Editing a nanobody against an Actinoplanes YbaB/EbfC protein

The target is an Actinoplanes protein of the YbaB/EbfC DNA-binding family.

Target sequence: MSFLDDPLPDADLWVDDWQAGLEERLARTRALAGRLHALTGTGTAGGDLVVVAVDSSGSLTGLQLSEEVRRHSARWIAEQVLAASEAARVDLARQAAEVAGQGGDDETAEGRVLLAAFTDRLGGPGDAR

Starting nanobody: QLQLVETGGGLVKPGGSLRLSCVVSGFGASLFNLAWVRQAPGKELEWVSSIQRLSGVTYYEDSVKGRFTISTDNAKNTLYLQMSSLKPEDTAVYYCARHRGAFGLAGLDHWGQGTQVTVSS

This is the structural model for those sequences.
């Protein structure tokens, strides 16, 4: 270390190092967010007679009803659609945890906050997480 | 009711290529995320690749990245695995599976009978 050869820029070097570290953390967080936004979830109910797909926000993007559901009441069908939708959001939350765990993103403060925000949106009211 | 049928396996020399197919039938077949897994003789099951059905995003195990390509033909409900630059360690029974996870073995809950791939000089 040649301190005497570097007397003037020490404060500037510390600021530059701090800025580089901040930029790296932001880039990791943006990368994680992008990976989470690419996820889709699926769920089933009623003995696989009802299948639901959701996007990364938990919004319904696919719904298929077997013709066999016609043997059941409309009330039963509605209940299965809701159950399949919940299963799809649970599936999506599981996938989010897997993606965040890759490379250790769930071990950083930023990654844990992002994951929690993502999964809180899916868990609905009453989830104490 | 969901059925997955793998085909396309066979004997191939190192450096060669194969394309595996998996026809997915049954109700809901067009919505599920899918994966390829494999099991070499005397080894545990190994996840190979996954695809997110609606977004088209793919994941690969590190040892196959750049050599294998997963894809779907949604009109035919068919999953593919294009394998290139095959190595003796790729020898295994390959299974097509429904995947409720993003990658890895977690979330696999339904799979086919498998197709044998043998890479040998």
């Amino acid at each position: 270390m040649s301190f005497l050869d570097d007397p003037l820029p020490d404060a500037d070097l510390w600021v530059d190092d701090w800025q580089a570290g901040l930029e790296e953390r932001l880039a990791r967080t943006r990368a994680l967010a992008g990976r989470l936004h690419a996820l889709t979830g699926t769920g089933t109910a009623g003995g696989d007679l009802v299948v639901v797909a959701v996007d990364s926000s938990g919004s319904l993007t696919g719904l298929q009803l077997s013709e066999e559901v016609r043997r059941h009441s409309a009330r039963w069908i509605a209940e299965q659609v809701l159950a399949a939708s919940e299963a799809a959001r649970v599936d999506l939350a599981r996938q989010a945890a897997e993606v965040a765990g890759q490379g250790g993103d769930d071990e950083t403060a930023e990654g844990r906050v992002l994951l929690a925000a993502f999964t809180d949106r899916l868990g609905g009211p009453g989830d104490a997480r | 009711q969901l059925q997955l049928v793998e085909t396309g396996g066979g004997l191939v020399k190192p450096g060669g290529s194969l394309r595996l197919s998996c026809v997915v039938s049954g109700f809901g077949a067009s919505l599920f995320n899918l994966a390829w897994v494999r099991q070499a003789p005397g080894k545990e099951l190994e996840w190979v690749s996954s695809i997110q059905r609606l977004s088209g995003v793919t994941y690969y195990e590190d040892s196959v990245k750049g050599r294998f390509t997963i894809s779907t033909d949604n009109a035919k409900n068919t999953l593919y695995l294009q394998m290139s630059s095959l190595k003796p360690e790729d020898t295994a029974v390959y299974y097509c599976a429904r995947h409720r996870g993003a990658f890895g073995l977690a979330g696999l809950d339904h799979w086919g009978q498998g197709t044998q791939v043998t890479v040998s000089s």

The site spans a strand surface that includes target T42, T44, V51 and Q64, the stretch from A38 to T40, and a helical face running from D91 to V99. Numbering is sequential along each chain and follows no antibody scheme. All structures and binding changes here are computed, not measured. Each design makes an edit to the incumbent, the best nanobody so far.

Design 1 is N33G in CDR1, where the asparagine hydrogen-bonds to the backbone and side chain of target T40. Is this variant predicted to bind less well than the incumbent?

Result: Yes, weaker binding is predicted. The variant cannot be placed reliably, but glycine has no amide with which to hold T40, a likely cause.

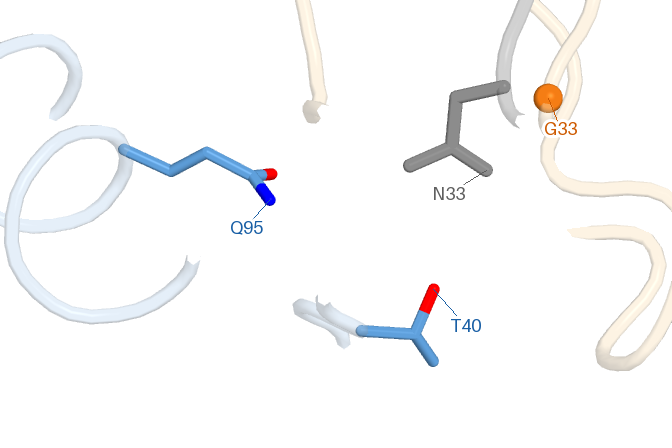
N33G near target T40 and Q95, with the old side chain gray, the new one orange and target residues blue. These views use one predicted model apiece and draw its polar contacts as dashes; a bond that most other predictions lack is treated as absent in the text.

Design 2 is G101D in CDR3, where the glycine grazes target D91, Q95 and E98. Should we expect the binder to improve?

Result: No, expect a decline. No dependable structure emerges, though target D91 and E98 would plausibly repel the added carboxylate.

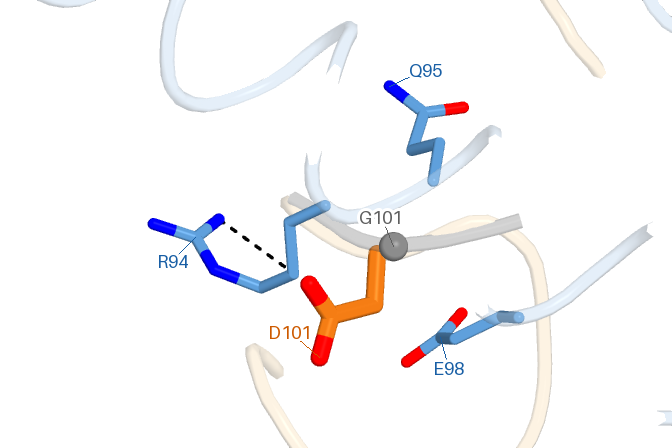
G101D near target R94, Q95 and E98.

Design 3 is F32L in CDR1, where the ring rests on target T42, T44 and V51. Is the binder predicted to bind more or less avidly?

Result: Far less avidly, by prediction. The new contacts are uncertain; leucine probably cannot cover this strand surface as a flat ring does.

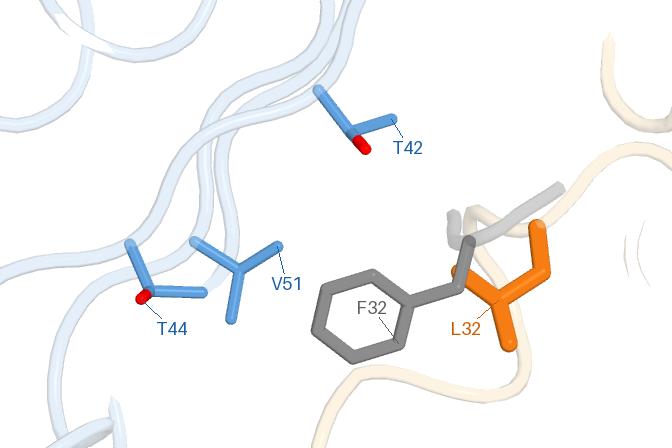
F32L near target T42, T44 and V51.

Design 4 is S55N in CDR2, where the serine hydrogen-bonds to the backbone of target A38. Would modelled binding be better or worse?

Result: Worse, as modelled. The arrangement is unresolved, but the longer amide may fit poorly where a short hydroxyl reaches the backbone.

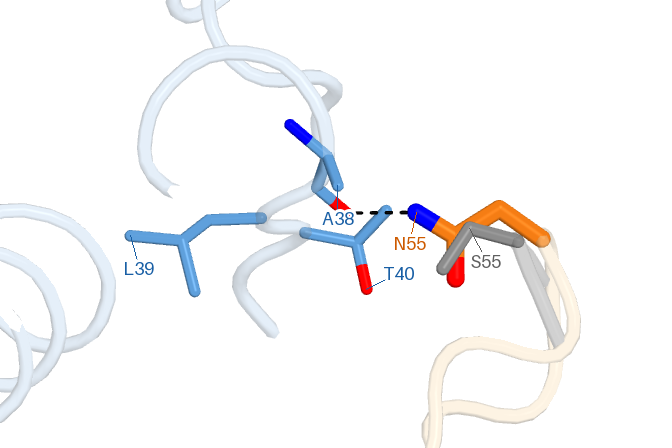
S55N near target A38, L39 and T40.

Design 5 is G28Q in CDR1, where the glycine's backbone hydrogen-bonds to target Q64. Is weaker binding expected?

Result: Yes, much weaker binding is expected. There is no trustworthy structure to inspect, but the loop may need glycine's small size or flexibility to approach Q64.

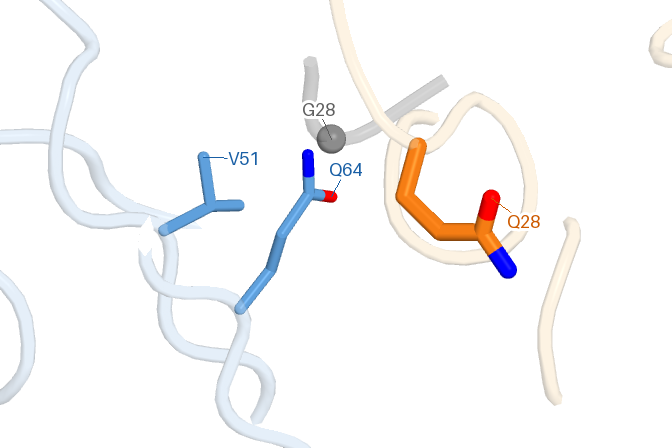
G28Q near target V51 and Q64.

Design 6 is R98A in CDR3, where the arginine makes no lasting contact with the target. Should we expect an improvement?

Result: No, expect no meaningful change, so the edit is not kept. Alanine is equally uninvolved, although the backbone of binder L31 gains a hydrogen bond to target T42. The arginine seems to contribute little directly.

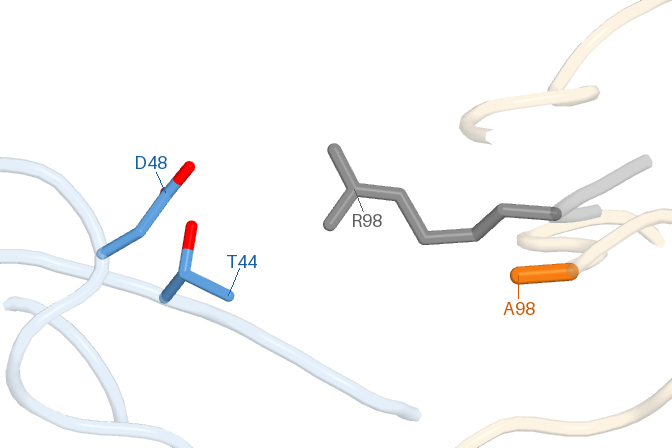
R98A near target T44 and D48.

Design 7 is R100Q in CDR3, where the arginine's backbone hydrogen-bonds to target R94. Is binding predicted to be more or less avid?

Result: Apparently neither; predicted binding looks unchanged, and the incumbent stays. Glutamine keeps that bond, hydrogen-bonds to the backbone of target T42 and lies against target D91. These added contacts bring no evident benefit.

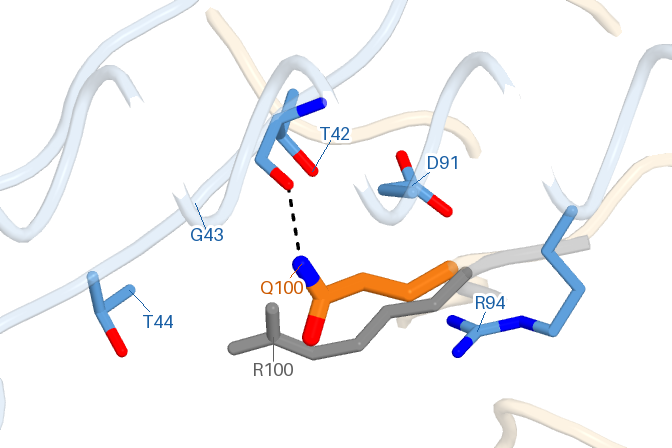
R100Q near target T42, D91 and R94.

Design 8 is Q52E in CDR2. The glutamine leans on target L39 and hydrogen-bonds to target Q95 and T40, including the T40 backbone. Would modelled binding be better or worse?

Result: Far worse, as modelled, with no reliable placement. Glutamate has nearly the same shape but is charged and cannot donate hydrogen bonds, which probably breaks this network.

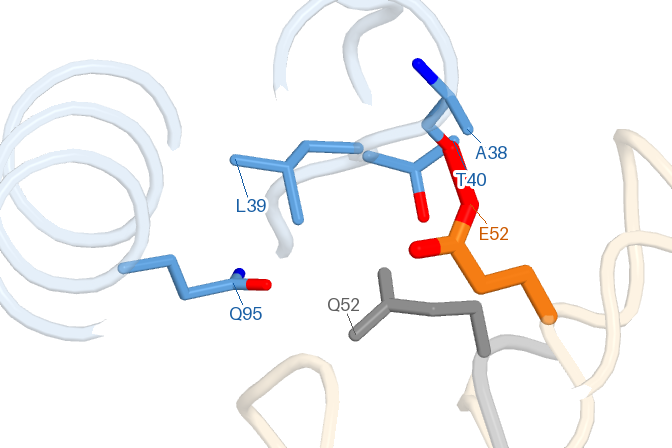
Q52E near target L39, T40 and Q95.

Design 9 is S55K, replacing the serine that bonds to the backbone of target A38. Is the variant predicted to bind less well than the incumbent?

Result: Yes, a loss is predicted. Where the lysine settles is unclear; like asparagine, it may be too large for so close an approach.

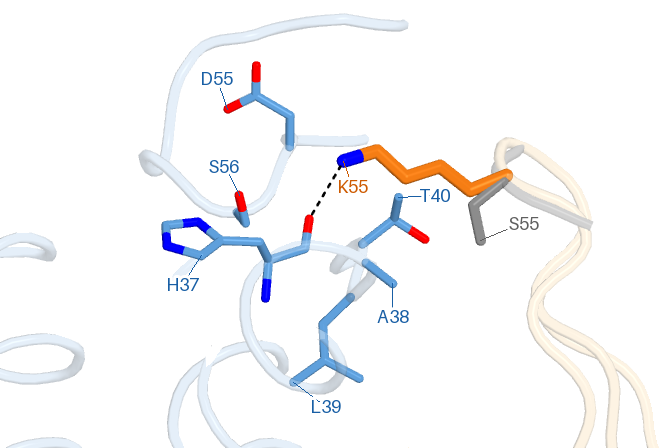
S55K near target A38, L39 and T40.

Design 10 is F27L in CDR1, where the ring lies across target L49, V50, V51, Q64, L65 and S66. Should we expect the binder to improve?

Result: Yes, improvement is expected, and this design becomes the incumbent. Leucine keeps all those contacts except V50. The contacts alone do not explain the gain, but a smaller hydrophobic group may fit the patch with less strain.

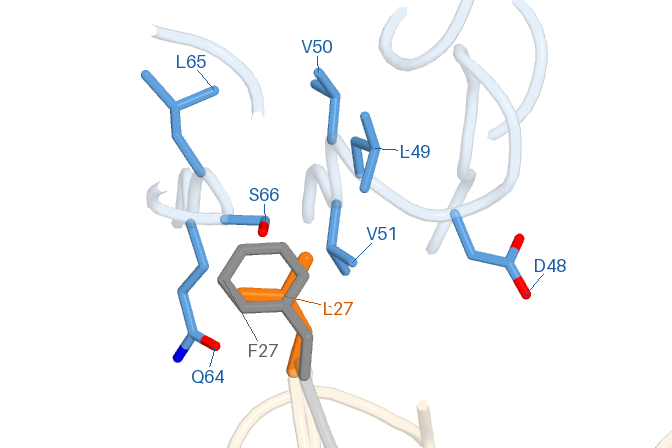
F27L near target L49, V50, V51, Q64, L65 and S66.

Design 11 is A106Y in CDR3, where the alanine only brushes target E98. Is the binder predicted to bind more or less avidly?

Result: Apparently neither; the prediction is about level, and alanine stays. Tyrosine presses against target R94 and hydrogen-bonds to it, while binder R100 loses its backbone bond to that residue. Gain and loss may cancel.

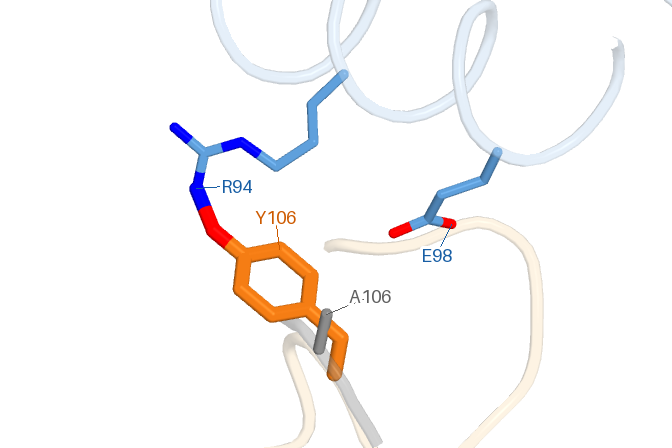
A106Y near target R94 and E98.

Design 12 is S55T. In the incumbent, the serine sits against target A38 and hydrogen-bonds to its backbone. Would modelled binding be better or worse?

Result: Worse, as modelled. Threonine preserves both interactions, but binder R100 now lies near target R94, bringing positive charges together. The extra methyl may shift the binder, consistent with the other enlargements of this serine.

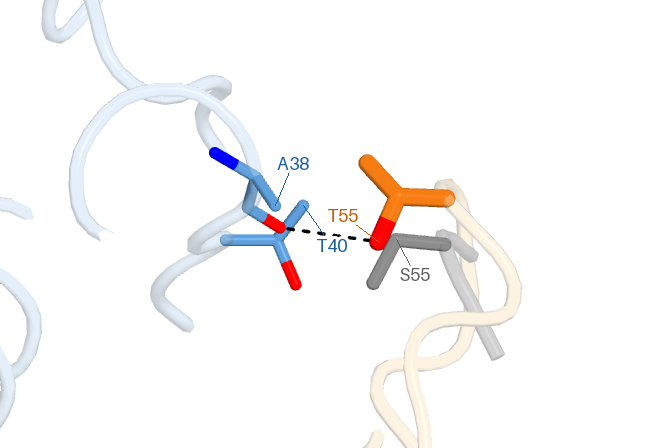
S55T near target A38 and T40.

Design 13 is N33Q, lengthening the side chain that bonds to the backbone and hydroxyl of target T40. Is weaker binding expected?

Result: Yes, weaker binding is expected. Glutamine keeps the bond to the hydroxyl but misses the backbone, and binder Q52 loses its packing against target L39. Together with N33G, this suggests that both the amide and its reach matter.

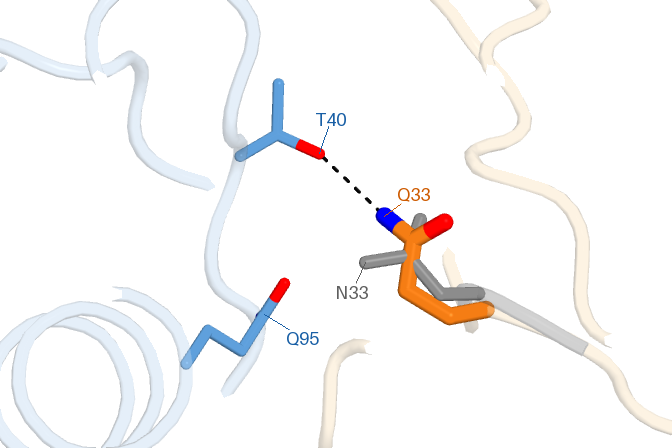
N33Q near target T40 and Q95.

Design 14 is Y59I in CDR2, where the tyrosine skims target L39 and V99. Should we expect an improvement?

Result: No, expect little change, and the incumbent stands. Isoleucine just reaches target Q102, while binder L31 and F103 lose their contacts with target V51 and V99, respectively. The position is probably peripheral.

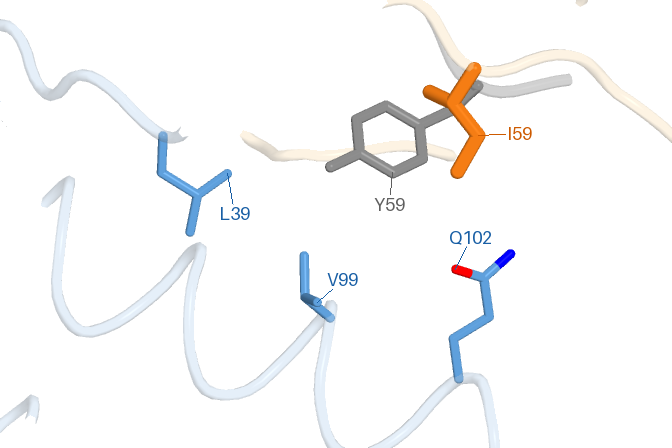
Y59I near target L39, V99 and Q102.

Design 15 is L31I in CDR1, where the leucine nestles against target V51, A53, G62 and Q64. Is binding predicted to be more or less avid?

Result: Less avid, the prediction suggests. Isoleucine retains only V51 and Q64, and binder N33 loses its bond to the side chain of target T40. Branching nearer the backbone may keep the new residue from reaching across the strands.

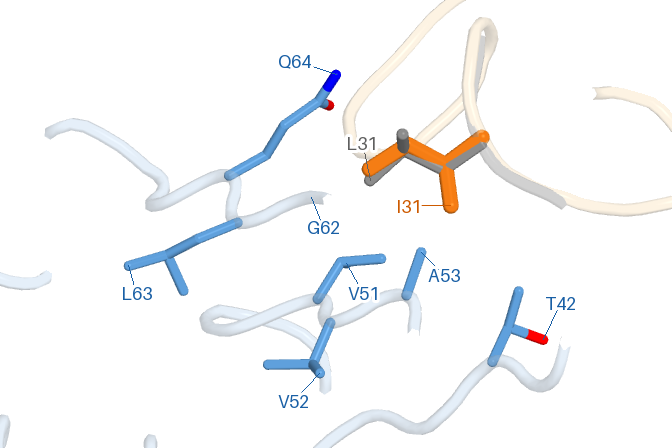
L31I near target V51, A53, G62 and Q64.

Design 16 is R100Y. In the incumbent, the arginine hydrogen-bonds to target T44 and, through its backbone, to target R94. Would modelled binding be better or worse?

Result: Better, as modelled, and R100Y joins F27L in the incumbent. Tyrosine gives up those bonds and lies against target T42 and D91, while binder L31 loses its packing against target V51. Glutamine also removes the charge, without a gain, so the ring's broad surface is the likelier cause, although that edit was tested before F27L.

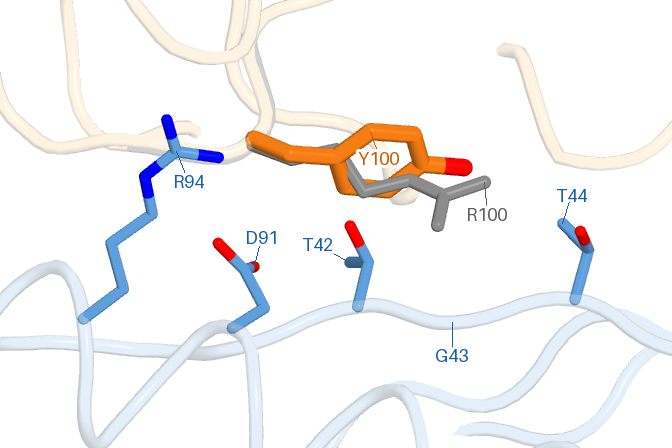
R100Y near target T42, T44, D91 and R94.

Design 17 is R98Y, replacing an arginine that now makes only glancing contact with target T44 and D48. Is this variant predicted to bind less well than the incumbent?

Result: Yes, weaker binding is predicted. Tyrosine finds no stable partner, though binder L31 regains target V51. The contacts do not explain the decline; since alanine is tolerated in the starting design, the ring's bulk may disturb CDR3.

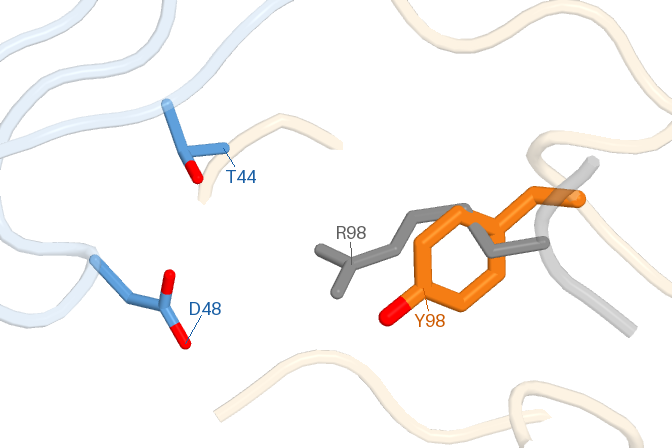
R98Y near target T44 and D48.

Design 18 is Q52Y, replacing the glutamine that rests on target L39 and bonds to target T40 and Q95. Should we expect the binder to improve?

Result: No, expect a large decline. Tyrosine meets L39 and Q95 but makes none of the hydrogen bonds. Binder F32 and F103 lose their packing against target T42 and V99, respectively, and binder N33 loses its bond to the target T40 backbone. A new salt bridge from binder R98 to target D48 does not compensate. As with Q52E, losing the amide is probably central.

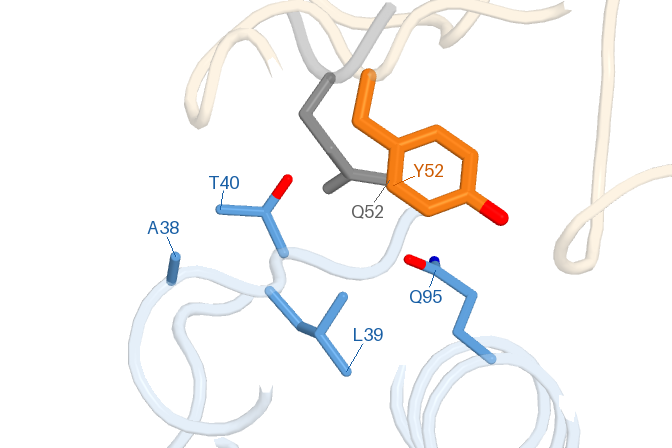
Q52Y near target L39, T40 and Q95.

The best design is F27L/R100Y. It is predicted to bind far better than the starting nanobody, with moderate confidence in the modelled interface.

Final sequence: QLQLVETGGGLVKPGGSLRLSCVVSGLGASLFNLAWVRQAPGKELEWVSSIQRLSGVTYYEDSVKGRFTISTDNAKNTLYLQMSSLKPEDTAVYYCARHYGAFGLAGLDHWGQGTQVTVSS

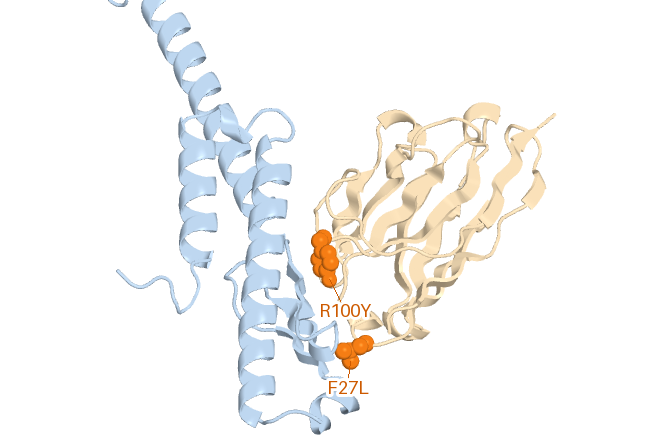
The final complex, with the target pale blue, the binder pale orange and the F27L/R100Y side chains as orange spheres.

The predictions favor a binder that covers the target's strands with well-fitted hydrophobic side chains. That means leucine at binder position 27 against target L49 and V51, leucine at 31 over target A53 and G62, and phenylalanine at 32 on target T42, T44 and V51. Binder G28 and S30 add hydrogen bonds to target Q64. In CDR3, tyrosine is favored at 100, spanning target T42 and D91, while binder G101, A102 and F103 follow the helix.

Around target A38 and T40, the predictions favor precise polar contacts from binder N33, Q52 and S55, where even close chemical relatives do worse. They argue against enlarging binder G28 or S55, placing an acid at 52 or 101, and placing tyrosine at 52 or 98. Binder positions 59 and 106 tolerate the edits tried, with no predicted gain.